Varying a nanobody against the HicA toxin

The target was the bacterial toxin HicA, with this sequence: MNARRILERILFGSKNVRFDDLIKLAEAYGFRLERTNGSHHIFIHTGVRELLNLQDVNGMAKPYQIRQLLKLVEMYSLKIGE

The binder was a nanobody that started as: EVQLVESGGGLVQPGGSLTLSCAASGFTDSFIVMAWYRQAPGKKRELVAGIIGNDFTAYMDSVKGRFTISRDNAKNSVYLQMNSLRAEDTAVYYCARIDLTDSPPGRFYHWGQGTLVTVSS

Predicted structure:
């Protein structure tokens, strides 16, 4: 699923987001996997000071992690692969 | 507590334009997902337009090309520019802040009180 469709699902009522889709969304905004520690996936972005720590919970993304990503997107004015 | 106050509703002729405003206040982290909903008498509340962050927008099919959602972070405000209004656009319009919840997983809405838009000759 591409990043724009993932955002539409978040907006229009998907109650759960798969972890793979959260990763695709993060990558679409320019985050790259730096390392993995257990279920935790640590991402970096050259324009973002904070590390993005995403945890795979039984194949699903926790809503707070979605908000965490979107907060950084807003704070740093990140754009999808554009 | 988050509070949302809509304004800008009124009576307008078909083909006319209105700008709705939603001022957000209260103590919160940020309002990343904002939307406009509407409800006509006897009908279910429906999503009209949404905005995620600063640049992602989406619209219901019947308003695409006529309505534009936008936000002004300095004013903590969200807007709905409505052009080429039709009688079927008559409804109470609600501003909403949408949070994803972790326990239980799902969606939580903060709603305004609504602003009436009437499109009539």
């Amino acid at each position: 699923m591409n990043a724009r469709r993932i955002l539409e699902r978040i907006l229009f009522g998907s109650k759960n987001v798969r972890f793979d889709d959260l990763i695709k969304l993060a990558e679409a905004y320019g985050f790259r996997l730096e390392r993995t520690n257990g279920s935790h996936h640590i991402f970096i972005h050259t324009g973002v000071r904070e590390l993005l720590n995403l945890q795979d919970v039984n194949g699903m993304a926790k809503p707070y992690q979605i908000r965490q990503l979107l907060k950084l997107v807003e704070m740093y004015s990140l754009k999808i692969g554009e | 507590e988050v509070q949302l106050v809509e304004s800008g509703g009124g009576l307008v002729q078909p083909g006319g334009s209105l700008t709705l405003s939603c001022a957000a206040s209260g103590f919160t982290d940020s309002f990343i997902v904002m939307a406009w909903y509407r409800q006509a008498p006897g009908k279910k509340r429906e999503l009209v337009a949404g905005i995620i962050g600063n640049d992602f927008t989406a619209y219901m099919d019947s308003v695409k090309g006529r309505f534009t959602i936008s936000r002004d972070n300095a004013k903590n405000s969200v807007y709905l520019q409505m052009n080429s209004l039709r009688a079927e656009d008559t409804a109470v319009y609600y501003c909403a802040r949408i949070d994803l919840t972790d326990s239980p997983p799902g969606r939580f809405y903060h709603w305004g009180q609504g602003t009436l838009v009437t499109v009539s000759s």

The site on HicA was mostly helical, with hydrophobic residues such as Leu7, Leu11, Phe12 and Leu70 alongside the charged Arg67, Glu74 and Lys79. Numbering runs sequentially along each chain, without an antibody scheme. Every structure and effect here was computed, and nothing was measured in a lab. Each candidate was built on the baseline, the best design up to that point, and only an improvement replaced it.

The first candidate put tyrosine in place of Gly50 in CDR2 and tryptophan in place of Thr101 in CDR3. The glycine had grazed HicA's Leu11, and the threonine its Pro63 and Arg67. The pair was predicted to be very harmful. No reliable binding pose emerged, perhaps because one or both rings lacked room.

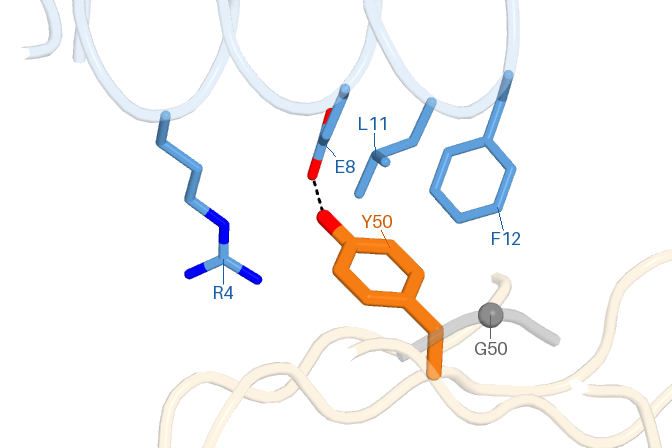
Tyrosine (orange) in place of Gly50 (gray), with HicA's Arg4, Glu8, Leu11 and Phe12 in blue. Only one of the repeated predictions is pictured each time, with dashes for its possible hydrogen bonds; the text goes by what most predictions agree on, which may be fewer bonds.

Next came asparagine in place of Gly53 and glutamate in place of Asp55, both in CDR2. The glycine had no consistent partner, while the aspartate brushed HicA's Leu78 and Lys79. Predicted to be helpful, both substitutions entered the baseline. Asn53 rested against the target's Val73 and Glu74 and hydrogen-bonded to Glu74 and the Leu70 backbone, while Glu55 lay against its Lys79. Either set of contacts could have supplied the gain.

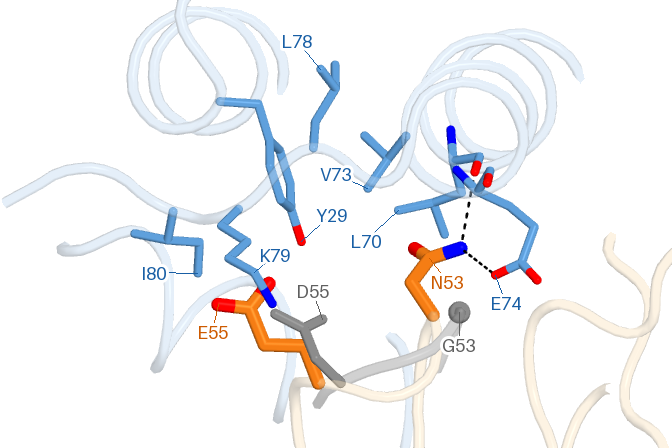
Asparagine in place of Gly53 and glutamate in place of Asp55, with HicA's Leu70, Val73, Glu74 and Lys79.

In CDR3, glycine went in place of Leu100, which had nestled against HicA's Pro63, Ile66 and Arg67 and made a backbone hydrogen bond to Arg67. The predicted effect was harmful. Glycine made only glancing contact, and the binder's Asp102 lost its salt bridge to that arginine. Leucine's bulk probably helped seat the loop.

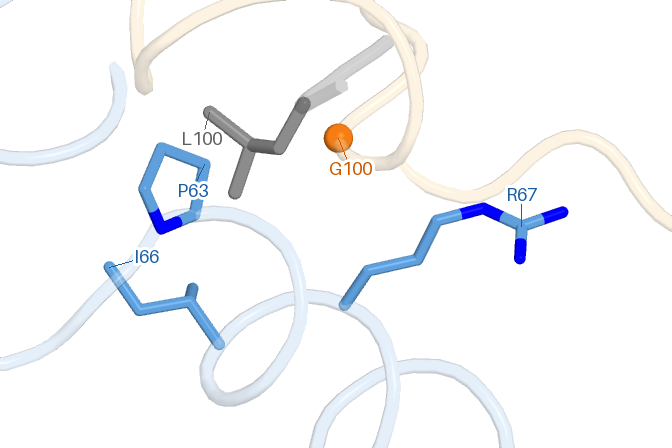
Glycine in place of Leu100, with HicA's Pro63, Ile66 and Arg67.

Glutamine was tried in place of Phe56, a CDR2 ring lying across HicA's Arg4, Leu7 and Glu8. This was predicted to be very harmful. The glutamine turned to the target's Tyr29 and Lys79, hydrogen-bonding to the tyrosine, which apparently could not make up for the ring's broad nonpolar contact.

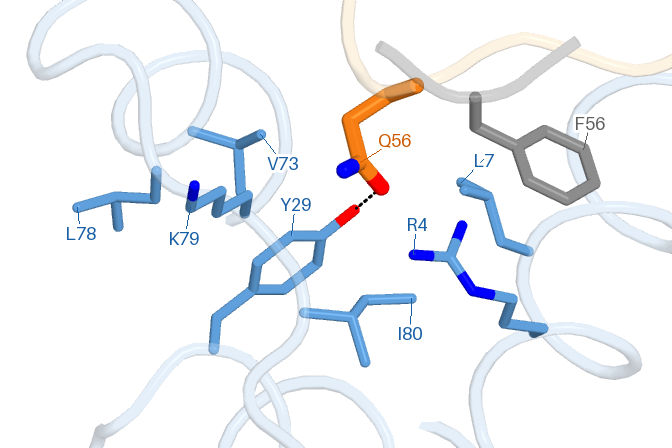
Glutamine in place of Phe56, with HicA's Arg4, Leu7, Tyr29 and Lys79.

Another candidate had aspartate in place of Asn53, the hydrogen-bond partner of HicA's Leu70 and Glu74. It came out as strongly harmful in the prediction. Both bonds vanished, and a negative charge now sat beside that glutamate. Aspartate has nearly the shape of asparagine but no side-chain hydrogen-bond donor, so chemistry was a likelier cause than size.

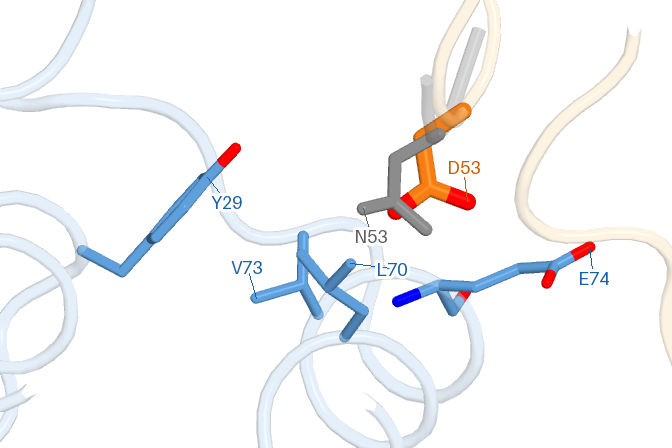
Aspartate in place of Asn53, with HicA's Leu70, Val73 and Glu74.

Phenylalanines then went in place of Glu55, which leaned on HicA's Lys79, and Thr101, which skimmed its Pro63 and Arg67. Together they were predicted to be harmful. Phe55 met the target's Ser77 and Lys79, and Phe101 its Arg67, but that arginine lost its hydrogen bond and salt bridge to the binder's Leu100 and Asp102. The trade may have been a poor one, though neither ring could be blamed alone.

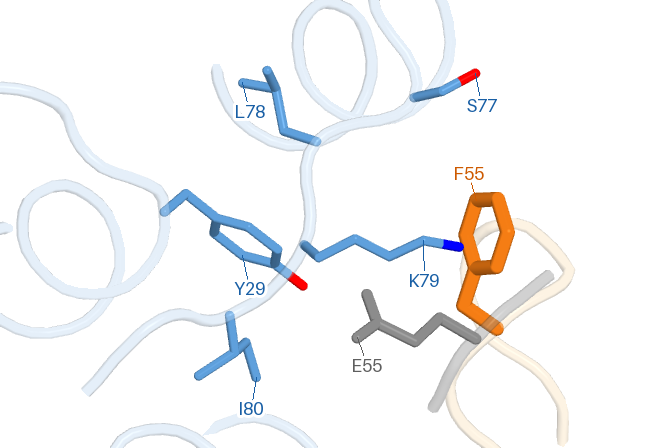
Phenylalanine in place of Glu55, with HicA's Ser77 and Lys79.

Arginine was put in place of Asn54, a CDR2 residue that scarcely reached HicA's Glu74. The substitution was predicted to be helpful and joined the baseline. Arg54 formed a salt bridge with that glutamate and a hydrogen bond to the target's Ser77, suggesting that its length and positive charge suited this acidic spot.

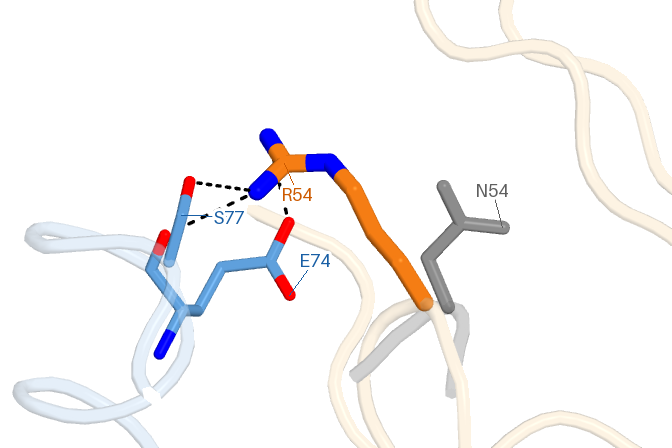
Arginine in place of Asn54, with HicA's Glu74 and Ser77.

Glycine then returned in place of Asn53, which still engaged HicA's Leu70, Val73 and Glu74. This reversal was predicted to be harmful. Only a faint touch on the glutamate remained at this position, implying that asparagine contributed in its own right.

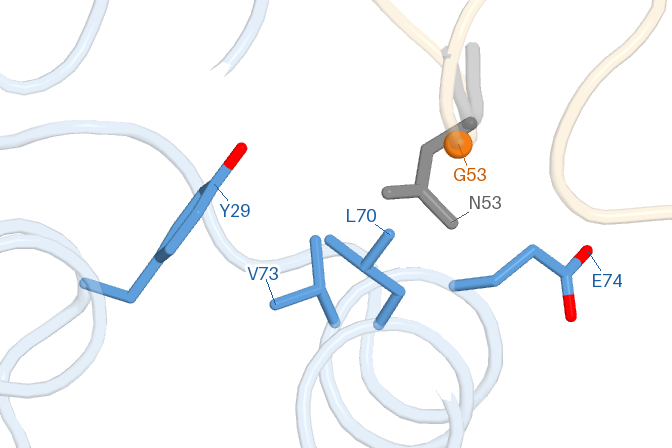
Glycine in place of Asn53, with HicA's Leu70, Val73 and Glu74.

In CDR1, glycine was tried in place of Ser30, by now only lightly touching HicA's Glu74. The change was predicted to be harmless but no gain, so serine stayed. Glycine grazed the target's Lys71 and Glu74, and there was probably little to lose here.

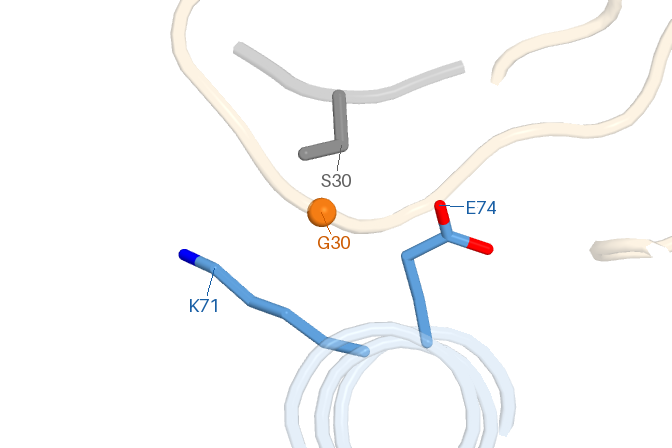
Glycine in place of Ser30, with HicA's Lys71 and Glu74.

The next candidate carried tryptophan in place of Asn53, whose amide linked HicA's Leu70 backbone and Glu74. A very harmful effect was predicted. The ring lay against the glutamate with neither hydrogen bond, and the binder's Ile52 came away from the target's Ile10 and Leu70, as though the bulk had lifted the loop.

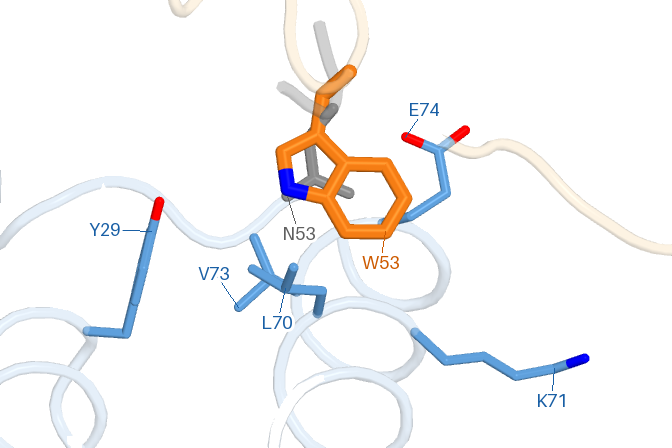
Tryptophan in place of Asn53, with HicA's Leu70, Lys71, Val73 and Glu74.

Serine in place of Gly50 came together with glutamine in place of Arg107 in CDR3. The glycine had brushed HicA's Leu11, while the arginine hydrogen-bonded to the target's backbone at Ile10 and Leu11 and covered its Gly13. The combination was predicted to be very harmful. Ser50 reached HicA's Phe12, Gln107 kept only the bond to Ile10, and the binder's Ile52 lost some packing. Crowding at 50, shorter reach at 107, or both may have been responsible.

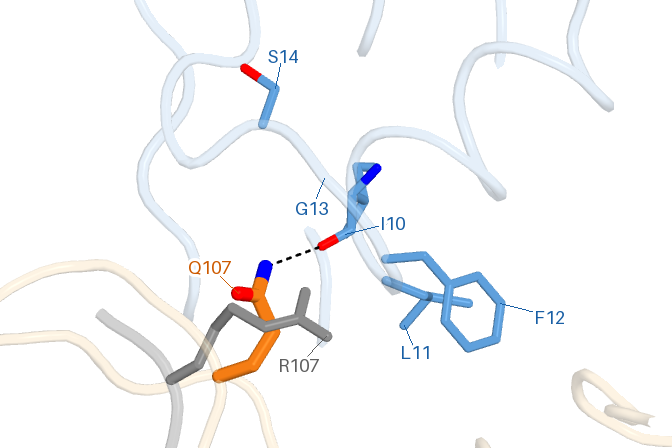
Glutamine in place of Arg107, with HicA's Ile10, Leu11 and Gly13.

Another CDR2 pairing put aspartate in place of Ile51, which hardly touched HicA's Leu11, and arginine in place of Asn53, the partner of its Leu70, Val73 and Glu74. This was predicted to be severely harmful. Arg53 formed a salt bridge with the target's Glu74, but the pose shifted and the binder's framework Arg71 lost its own bridge to that residue. Either substitution could have unsettled the loop.

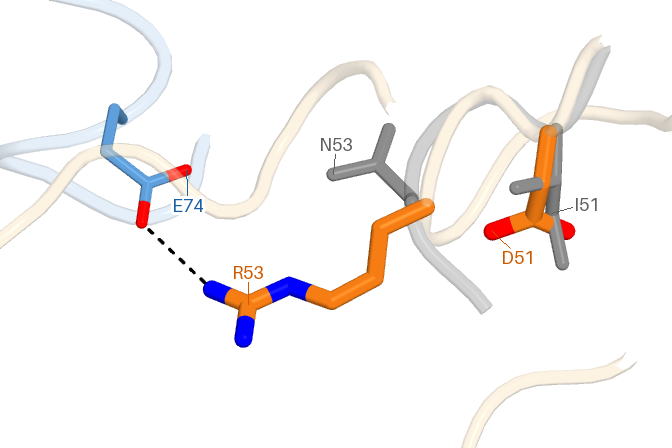
Arginine in place of Asn53 and aspartate in place of Ile51, with HicA's Glu74 and the old binder overlaid on the new pose.

Leucine went in place of Glu55, which in this baseline both lay against HicA's Lys79 and formed a salt bridge with it. The prediction was that this was very harmful. Leucine kept the packing but could not pair with the charge, and the binder's Asn53 lost its hydrogen bond to the target's Glu74. Those polar losses plausibly explained the drop.

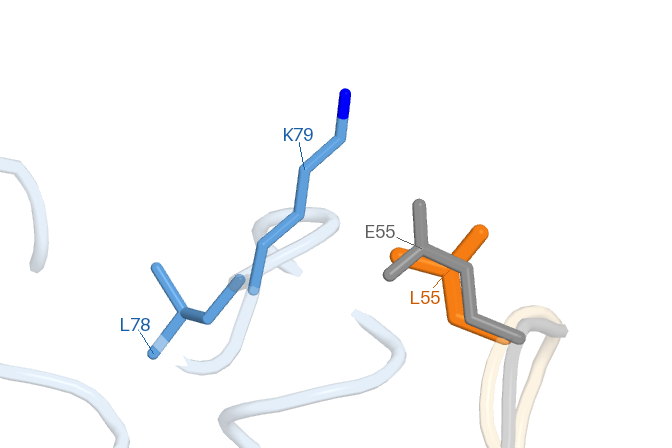
Leucine in place of Glu55, with HicA's Leu78 and Lys79.

Isoleucine was tried in place of Val33, a CDR1 residue in marginal contact with HicA's Leu11. It was predicted to be helpful and was carried into the baseline. The larger side chain only skimmed the target's Ile10 and Leu11, so the contacts did not explain the gain.

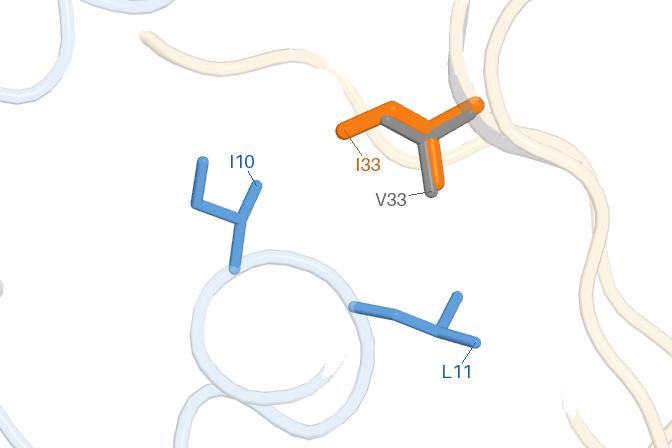
Isoleucine in place of Val33, with HicA's Ile10 and Leu11.

Tyrosine then stood in place of Asn53, which had touched HicA's Val73 and bonded to its Leu70 and Glu74. The result was predicted to be very harmful. The ring spread over the target's Leu70, Lys71 and Glu74 without those hydrogen bonds, and the binder's Ile32 lost its hold on Leu70 and Glu74. Added surface seemed a poor substitute for a compact polar fit.

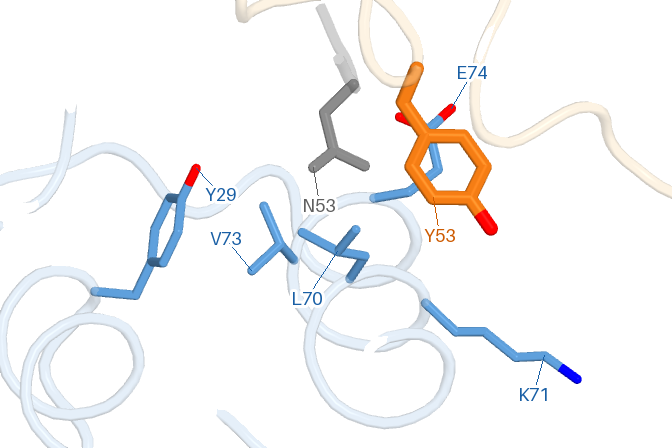
Tyrosine in place of Asn53, with HicA's Leu70, Lys71 and Glu74.

A further candidate combined glycine in place of Asn53, which held those same contacts, with valine in place of Thr101, which grazed HicA's Pro63 and Tyr64. The two were predicted to be harmful together. Neither new residue made more than slight contact. Losing the asparagine was probably enough, given its earlier removal alone, and valine's effect stayed unclear.

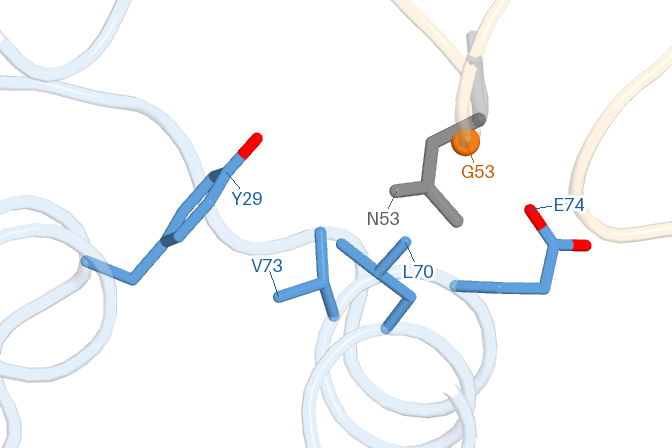
Glycine in place of Asn53, with HicA's Tyr29, Leu70, Val73 and Glu74.

Isoleucine went in place of Arg107, which lay over HicA's Gly13 and bonded to its backbone at Ile10 and Leu11. This was predicted to be harmful. The contact with glycine survived, but a hydrocarbon side chain could make neither hydrogen bond, which was the likely cost.

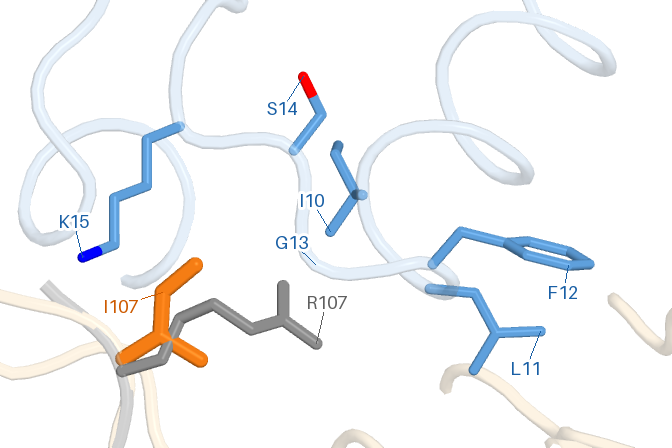
Isoleucine in place of Arg107, with HicA's Ile10, Leu11 and Gly13.

The best design overall, predicted to be far better than the start and modelled with a confident interface, carried Ile33, Asn53, Arg54 and Glu55: EVQLVESGGGLVQPGGSLTLSCAASGFTDSFIIMAWYRQAPGKKRELVAGIINREFTAYMDSVKGRFTISRDNAKNSVYLQMNSLRAEDTAVYYCARIDLTDSPPGRFYHWGQGTLVTVSS

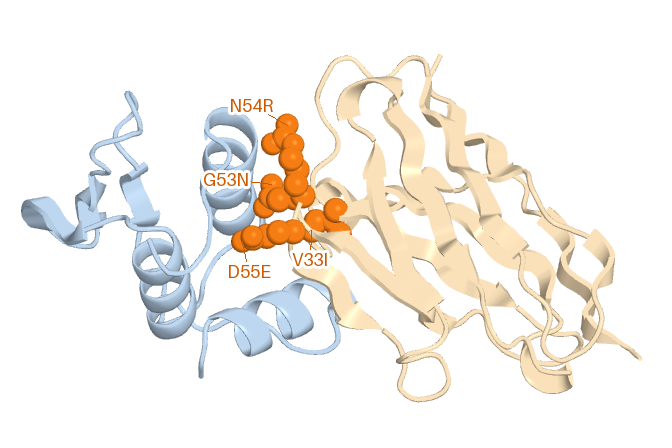
The whole final complex, with HicA in pale blue, the nanobody in pale orange and the side chains that differ from the start as orange spheres.

The predictions favored a binder whose CDR2 combined nonpolar packing with well-placed polar groups. Ile52 and Phe56 covered the patch around HicA's Leu7, Asn53 donated hydrogen bonds to its Leu70 backbone and Glu74, a positive Arg54 paired with that glutamate, and an acidic Glu55 faced its Lys79. In CDR3, they favored a hydrophobic Leu100 against the target's Pro63 and Ile66, and a long hydrogen-bond donor, Arg107, reaching its backbone at Ile10 and Leu11. In CDR1, isoleucine was preferred to valine at 33, for no clear reason.

They disfavored glycine, a negative charge or a large ring at binder position 53, along with glutamine at 56, leucine at 55, glycine at 100 and isoleucine at 107. Enlarging Gly50, charging Ile51, putting arginine at 53 and replacing Thr101 also called for caution, although each was tested only alongside another substitution.